Designing an antibody Fv against an MTH865-like protein

The target is a small protein of the MTH865-like family. Its binding site brings together both ends of the chain, a short strand and parts of several helices.

Target sequence: MTVRDDIHGQIVAGLKGAKFPINTPEELLAAFPAGADTTCRSGDLAVTAGEAGKLLTAADFPFKDAKQVADTIVDRAGL

Starting antibody: VH: QVQLVQSGAEVRKPGASVKVSCKASGDNAKYSSISWVRQAPGQGLEWMGGIIMLLKKANYAQAFQGRVTITANESTSTAYMELSSLRSEDTAIYYCARKKGRRSAFAYWGAGTLVTVSS VL: DIQMTQSPSTLSASIGDRVTITCRASEGIDNELAWYQQKPGKAPKLLIYKASTLQSGAPSRFSGSGSGTDFTLTISSLQPDDFATYYCQQVWSLPYTFGGGTKLEIK

Predicted complex (target, then binder):
């Protein structure tokens, strides 16, 4: 499982119970189990949902599903 | 189209520090993770660490933890690697490298920066 | 950290030979293995990614195989341009470790 797949899978899993579409950054953070403090890890790399929000812009919303959120985050992180 | 342009060669005394830059250009340069790889004369390639540019979040190989600092200026798409407490064994070519899209391997490499540490 | 053991460290071969270089990972890395070619004074050049996918622009005489822990790079018919040092790298997990290299020399 690559770093990309590791982080991607954790984002999707973290949004398992979320209701889509997600229309705002605030809705997105609230959808994660620990909100902004929700942490994805791969080896020594750790990224919180709050940190990952720096990768998103208003134009990215709404998100239609968890895969779209994960794709956008990991692509913009260069993972 | 994608280029990684590195700063010029450096000469340092043991105990000093050196900072090497790597400017990424081309499509989506700001959406990169930049890795640093060194190669001592006649030796192999050694991955030192990397940085997620937009997050300025660095990660390091354990061998370099505490001596290397990797930073970024995302507005100029430039990564920096600073190595402190230099020893003669740190004489090497320092490369920056980047993945292509969702592919996991390093398709783009800078030309390298020679750092010479001599007394 | 995942250790990459590359063999042989030096290989002598003649133009036209079939050449095989091996790489072993200390733990499973699925197919997340890359091969690079490096000539003196130059940056490494990506040849193969995902263990077996040829990078755009790389000659078709290069092929890669393997999964899990055991990987090979094959040159089907060695050409003068192929005398270089070859490195494997795992890109499965941080830190992204390299093999020790194989220097391919003219016999």
């Amino acid at each position: 499982m690559t770093v990309r797949d590791d982080i991607h899978g954790q984002i999707v899993a973290g949004l398992k119970g979320a209701k889509f579409p997600i229309n705002t950054p605030e809705e997105l953070l609230a959808a994660f189990p620990a909100g902004a403090d929700t942490t994805c890890r791969s080896g020594d790399l750790a990224v919180t949902a709050g940190e990952a929000g720096k990768l998103l812009t208003a134009a990215d919303f709404p998100f239609k599903d968890a895969k779209q959120v994960a794709d956008t985050i990991v692509d913009r992180a260069g993972l | 189209q994608v280029q990684l342009v590195q700063s010029g060669a450096e000469v340092r005394k043991p105990g000093a520090s050196v900072k090497v830059s790597c400017k990424a250009s081309g499509d989506n340069a700001k959406y990169s993770s930049i890795s640093w790889v060194r190669q001592a004369p006649g030796q192999g390639l050694e991955w030192m660490g990397g940085i997620i540019m937009l997050l300025k979040k660095a990660n390091y190989a354990q061998a370099f933890q505490g001596r290397v600092t990797i930073t970024a200026n995302e507005s100029t798409s430039t990564a920096y690697m600073e190595l402190s407490s230099l020893r003669s064994e740190d004489t090497a070519i320092y490369y920056c490298a980047r993945k292509k899209g969702r592919r996991s391997a390093f398709a783009y490499w800078g030309a390298g920066t020679l750092v010479t540490v001599s007394s | 950290d995942i250790q990459m053991t590359q063999s042989p460290s030096t290989l002598s071969a003649s133009i036209g030979d079939r050449v095989t270089i091996t790489c072993r990972a200390s733990e499973g890395i699925d197919n997340e293995l890359a091969w690079y070619q490096q000539k003196p004074g130059k940056a490494p050049k990506l040849l193969i990614y995902k263990a077996s996918t040829l990078q755009s622009g790389a000659p078709s005489r290069f092929s890669g195989s393997g999964s899990g822990t055991d990987f090979t790079l094959t040159i089907s018919s060695l050409q003068p341009d192929d005398f270089a040092t070859y490195y494997c790298q795992q890109v499965w997990s941080l830190p992204y470790t390299f093999g020790g290299g194989t220097k391919l020399e003219i016999k």

Numbering runs sequentially along each chain, and antibody residues are marked VH or VL. All structures and binding effects here are computed estimates, untested by experiment.

At the start, CDR-H2 lies against the target's L45, V47 and L55, CDR-H1 meets its R76 and A77, and CDR-H3 pairs with its D75. The light chain covers the target's N-terminus.

1. Do VH I52M and VH R103D together strengthen binding? Yes, the pair is predicted to strengthen it, and both are kept. In CDR-H2, methionine preserves isoleucine's packing on target L45 and A77 and also reaches L79. VH Y31 and S33 gain hydrogen bonds to the backbone of target G78, while VL Y96 loosens from V3. VH position 103 has no steady contact either way. The longer, flexible methionine may suit this nonpolar patch, but the credit cannot be divided between the substitutions.

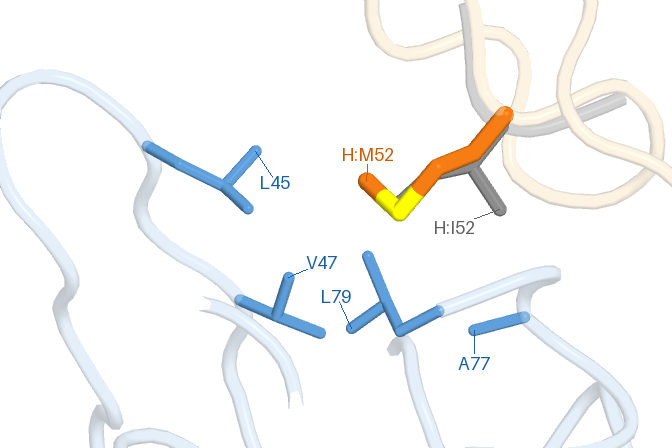
VH I52M with target L45, V47, A77 and L79, showing the old side chain in gray, the new one in orange and the target in blue. Each close-up shows one of several predicted models, with close polar atoms joined by dashes; the discussion ignores those that don't recur across predictions.

2. Is VH N28D a gain-of-affinity substitution? No, predicted affinity is essentially unchanged, so asparagine stays. Neither residue at this CDR-H1 position holds a contact with the target, which presumably leaves the new charge with little to act on.

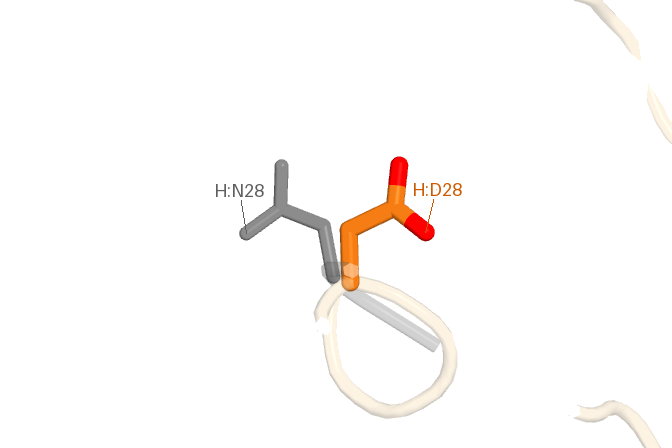
VH N28D, with no target residue near enough to draw.

3. Should VH L55V be considered a gain-of-binding variant? No, it loses heavily in the prediction and is dropped. The CDR-H2 leucine rests on target V47, E51 and L55, whereas the valine variant cannot be placed with confidence. Valine is shorter and branches nearer the backbone, so it may fail to fill the same space.

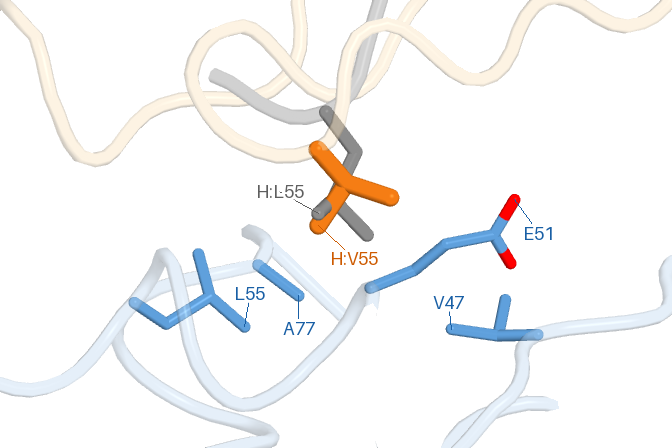
VH L55V with target V47, E51, L55 and A77.

4. Is the VL L94K variant a poorer binder than the best design so far? Yes, it is predicted to be much poorer, and leucine stays. This CDR-L3 leucine packs against target V3, and lysine loses that contact. VH K57 gains packing on target L45 and V47, but VH R102 comes near the like-charged target K67. A positive charge is probably a poor partner for the nonpolar valine.

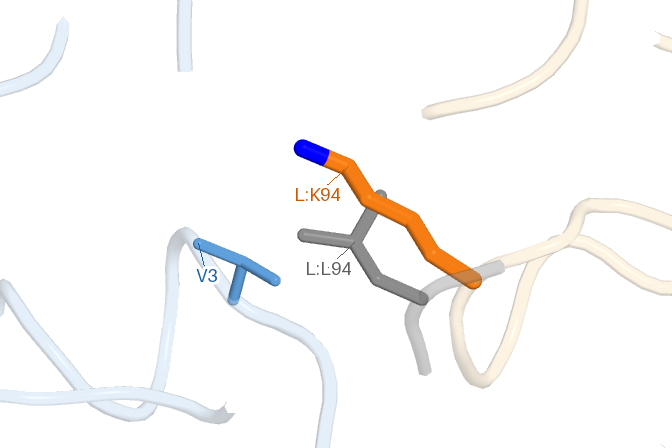
VL L94K with target V3.

5. Does VH M52S strengthen binding? No, modeled binding becomes far weaker, so methionine remains. It spans target L45, A77 and L79, while serine yields no reliable model of the complex. Since isoleucine also packs here, the likely requirement is a sizable hydrophobic side chain.

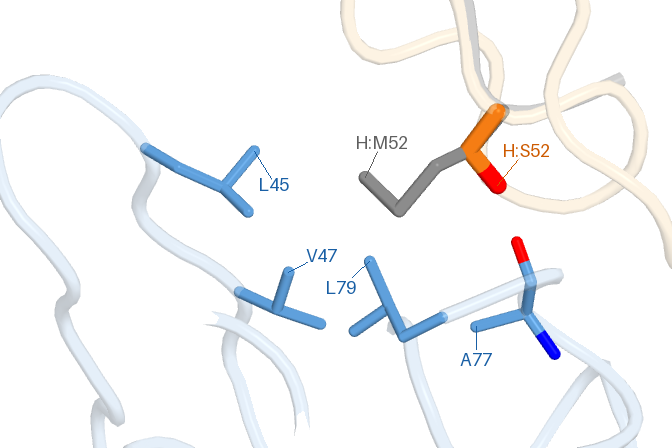
VH M52S, overlaid on the earlier design's pose, with target L45, V47, A77 and L79.

6. Is VH Y31V a gain-of-affinity substitution? No, computed affinity is about the same, and tyrosine is retained. The CDR-H1 tyrosine leans on target R76 and forms a backbone hydrogen bond with G78, while valine makes no lasting contact. Those interactions seem dispensable here, a reminder that a visible contact need not contribute much.

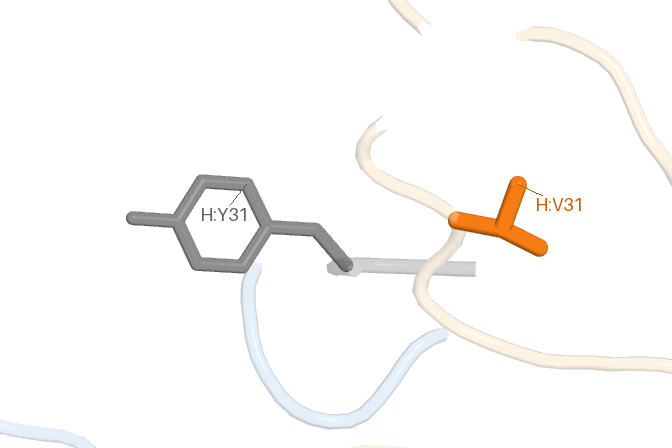
VH Y31V, with the old binder overlaid on the new pose and no target residue in range.

7. Should VH S104P be considered a gain-of-binding variant? Yes, it is predicted to gain binding and is carried forward. Neither serine nor proline steadily touches the target, so contacts do not explain the result. Proline restricts the backbone and may steady CDR-H3 in a useful shape.

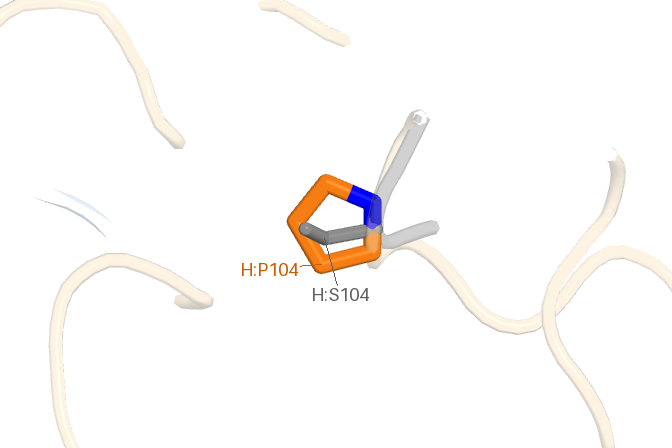
VH S104P, with no target residue close enough to show.

8. Is the VH S33R variant a poorer binder than the best design so far? No, it is predicted to be roughly equivalent, and serine stays. In CDR-H1, serine's hydrogen bonds to the backbone of target A77 and G78 give way to arginine packing on G78. VH M52 also picks up target V47, and VL L94 picks up L45. The added packing may offset the lost bonds.

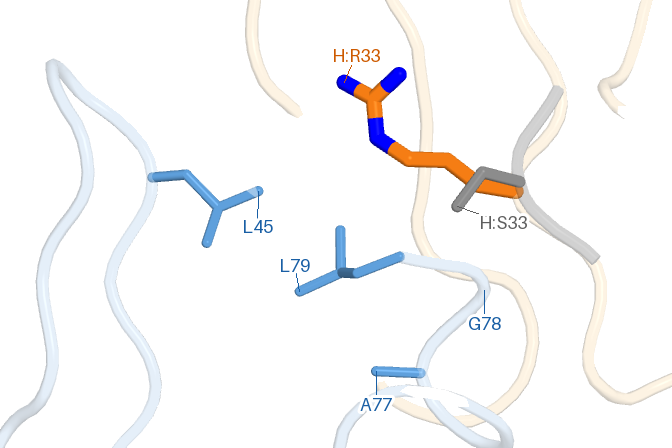
VH S33R with target L45, A77, G78 and L79.

9. Does VL Y96T strengthen binding? Yes, modeled binding is stronger, and threonine is adopted. The CDR-L3 tyrosine now only grazes target V3, and threonine has no steady contact. VH M52 gains target V47, although VL E32 approaches the like-charged target D5. Removing a bulky, little-used ring perhaps lets the heavy chain settle more closely.

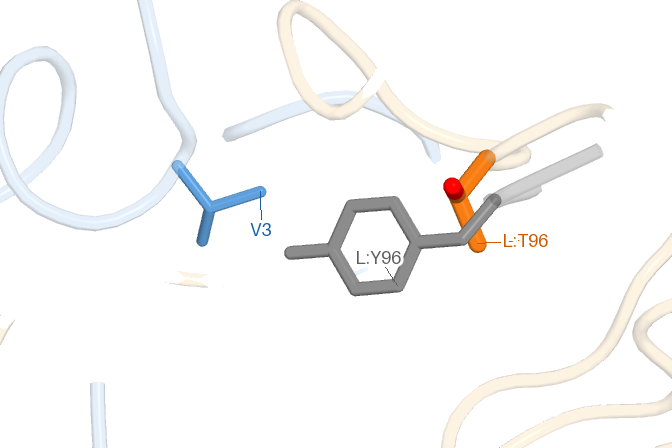
VL Y96T with target V3.

10. Is VH N28D a gain-of-affinity substitution in this updated background? No, predicted affinity again hardly moves, and it is set aside. Both asparagine and aspartate still lack a steady partner on the target.

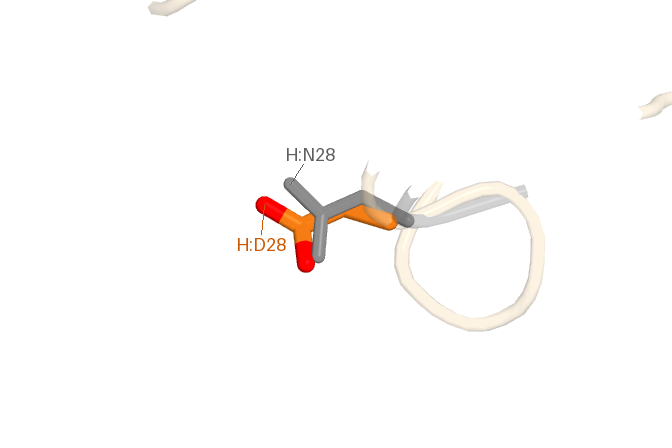
VH N28D in the updated design, with no target residue in range.

11. Should VH S32Y be considered a gain-of-binding variant? No, it shows a large predicted loss and is discarded. The CDR-H1 serine brushes target A77 and G78, and tyrosine brushes only G78. VH P104 gains target T2, but VH S33 loses its hydrogen bond to A77. Round 8 gives up that bond without harm, so the larger problem may be a bulky ring distorting the loop.

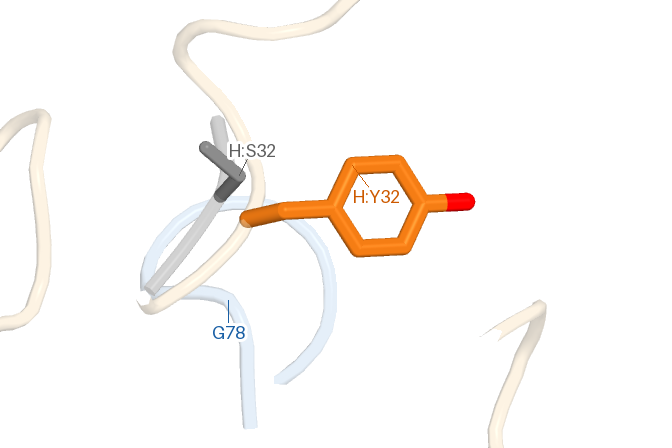
VH S32Y with target G78.

12. Is the VH K99D variant a poorer binder than the best design so far? Yes, far poorer by prediction, so lysine stays. This CDR-H3 lysine lies against L79, the target's last residue, and with aspartate the binding pose becomes uncertain. Aspartate is too short to offer similar packing, and a free C-terminal carboxylate on L79 could repel it.

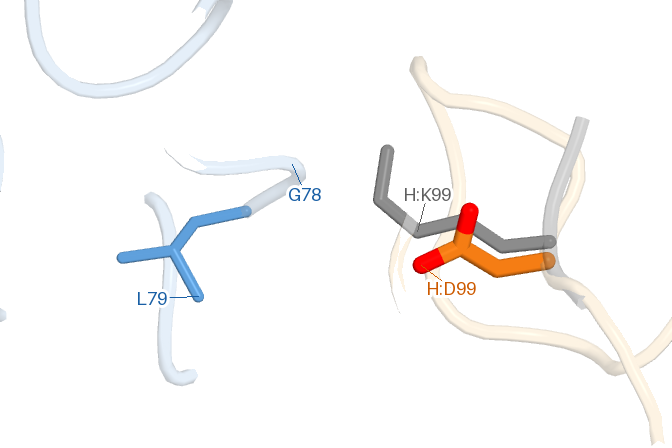
VH K99D, overlaid on the earlier design's pose, with target G78 and L79.

13. Do VH Y31G and VL W92F together strengthen binding? No, predicted binding gets much weaker, and neither is kept. Glycine trades tyrosine's R76 packing and G78 hydrogen bond for glancing contact with target D75 through G78. In CDR-L3, phenylalanine packs on target M1 as tryptophan does, while VH M52 loses target V47. Valine is tolerated at VH position 31, so glycine's flexibility or the smaller light-chain ring could be responsible, but this round cannot separate them.

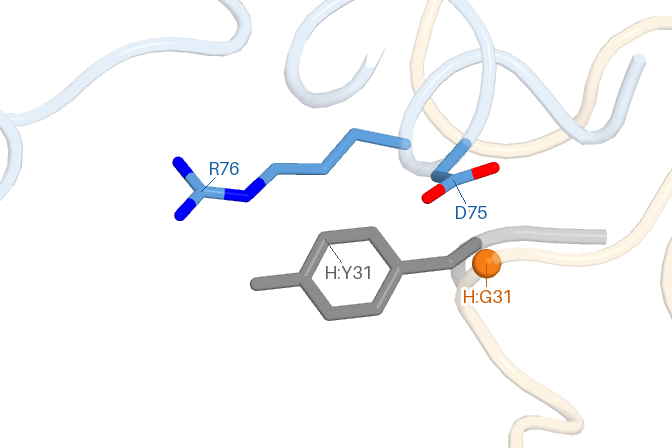
VH Y31G with target D75 and R76.

14. Is VH K56G a gain-of-affinity substitution? Yes, computed affinity improves, and glycine is carried forward. Neither residue steadily contacts the target, but VH L55 gains packing on target K54, VH K57 packs on A46, and VH K99 hydrogen-bonds to the backbone of L79. Glycine allows backbone angles that other residues resist, which may help CDR-H2 seat its neighbors.

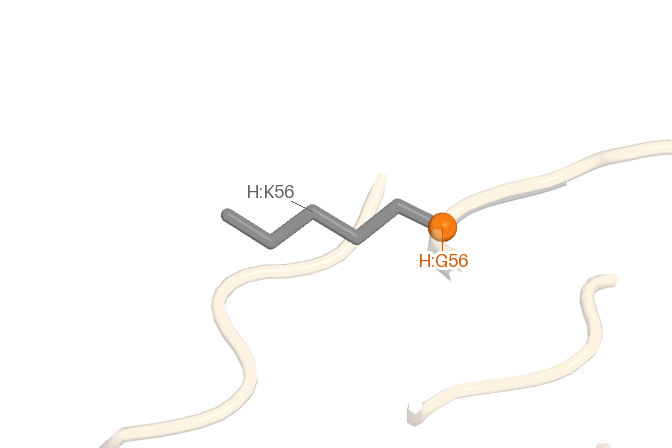
VH K56G, with no target residue near enough to draw.

15. Should VH L55R be considered a gain-of-binding variant? No, modeled binding falls sharply, and leucine is retained. Leucine sits against target V47, K54 and L55, whereas arginine leaves no trustworthy pose. Taken with round 3, this suggests a spot that needs both leucine's shape and its nonpolar character.

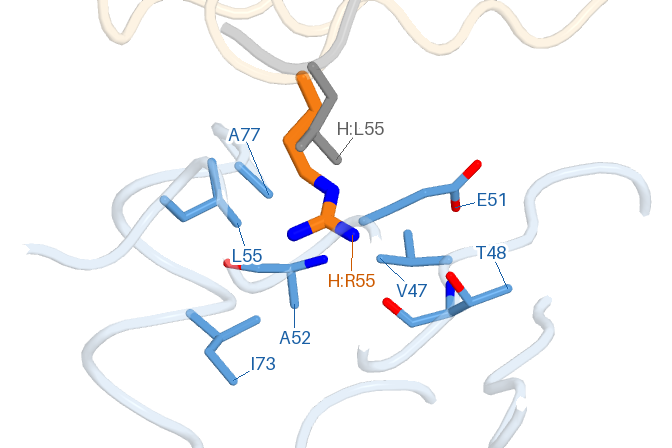
VH L55R, overlaid on the earlier design's pose, with target residues including V47, E51, L55 and A77.

16. Is the variant with VH S33K and VL L94Q a poorer binder than the best design so far? No, it is predicted to be about equivalent, and neither substitution is adopted. Like arginine, lysine swaps serine's hydrogen bonds to target A77 and G78 for packing on G78. Uncharged glutamine keeps leucine's contact with target V3, which fits the idea that charge is the trouble in round 4, though the paired effects could mask each other.

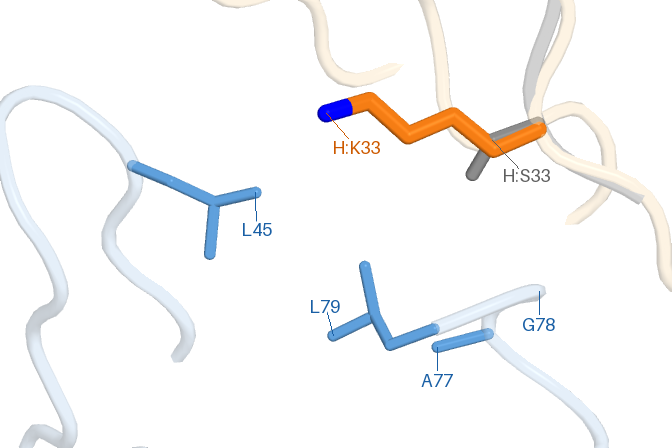
VH S33K with target L45, A77, G78 and L79.

The best design overall comes from round 14 and carries VH I52M, K56G, R103D and S104P with VL Y96T. It is predicted to bind far better than the starting antibody, with a confidently modeled interface.

Final antibody: VH: QVQLVQSGAEVRKPGASVKVSCKASGDNAKYSSISWVRQAPGQGLEWMGGIMMLLGKANYAQAFQGRVTITANESTSTAYMELSSLRSEDTAIYYCARKKGRDPAFAYWGAGTLVTVSS VL: DIQMTQSPSTLSASIGDRVTITCRASEGIDNELAWYQQKPGKAPKLLIYKASTLQSGAPSRFSGSGSGTDFTLTISSLQPDDFATYYCQQVWSLPTTFGGGTKLEIK

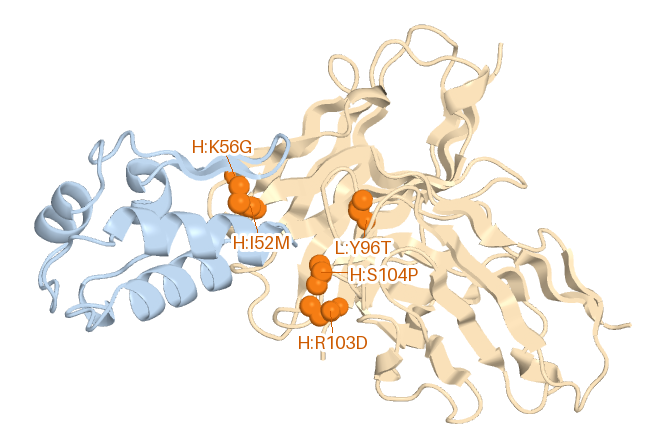
The final complex, with the target in pale blue, the antibody in pale orange and side chains that differ from the start as orange spheres.

What does this target want from a binder? The predictions favor hydrophobic coverage of its L45, V47, L55, A77 and L79, supplied by methionine at VH 52 and leucines at VH 54 and 55. They favor a long, positive side chain at VH 99 beside the target's C-terminus, a small residue at VH 32, and an uncharged one at VL 94 against target V3. Salt bridges from VH K57 to target E51 and from VH R102 to target D75 complete the modeled interface, along with VL W92 on target M1, though none is tested alone.

Away from direct contact, the predictions favor glycine at VH 56, proline at VH 104 and threonine at VL 96, probably for loop shape and fit. VH 28, 31 and 33 tolerate some change. They disfavor serine at VH 52, valine or arginine at VH 55, aspartate at VH 99, tyrosine at VH 32, lysine at VL 94, and VH Y31G combined with VL W92F.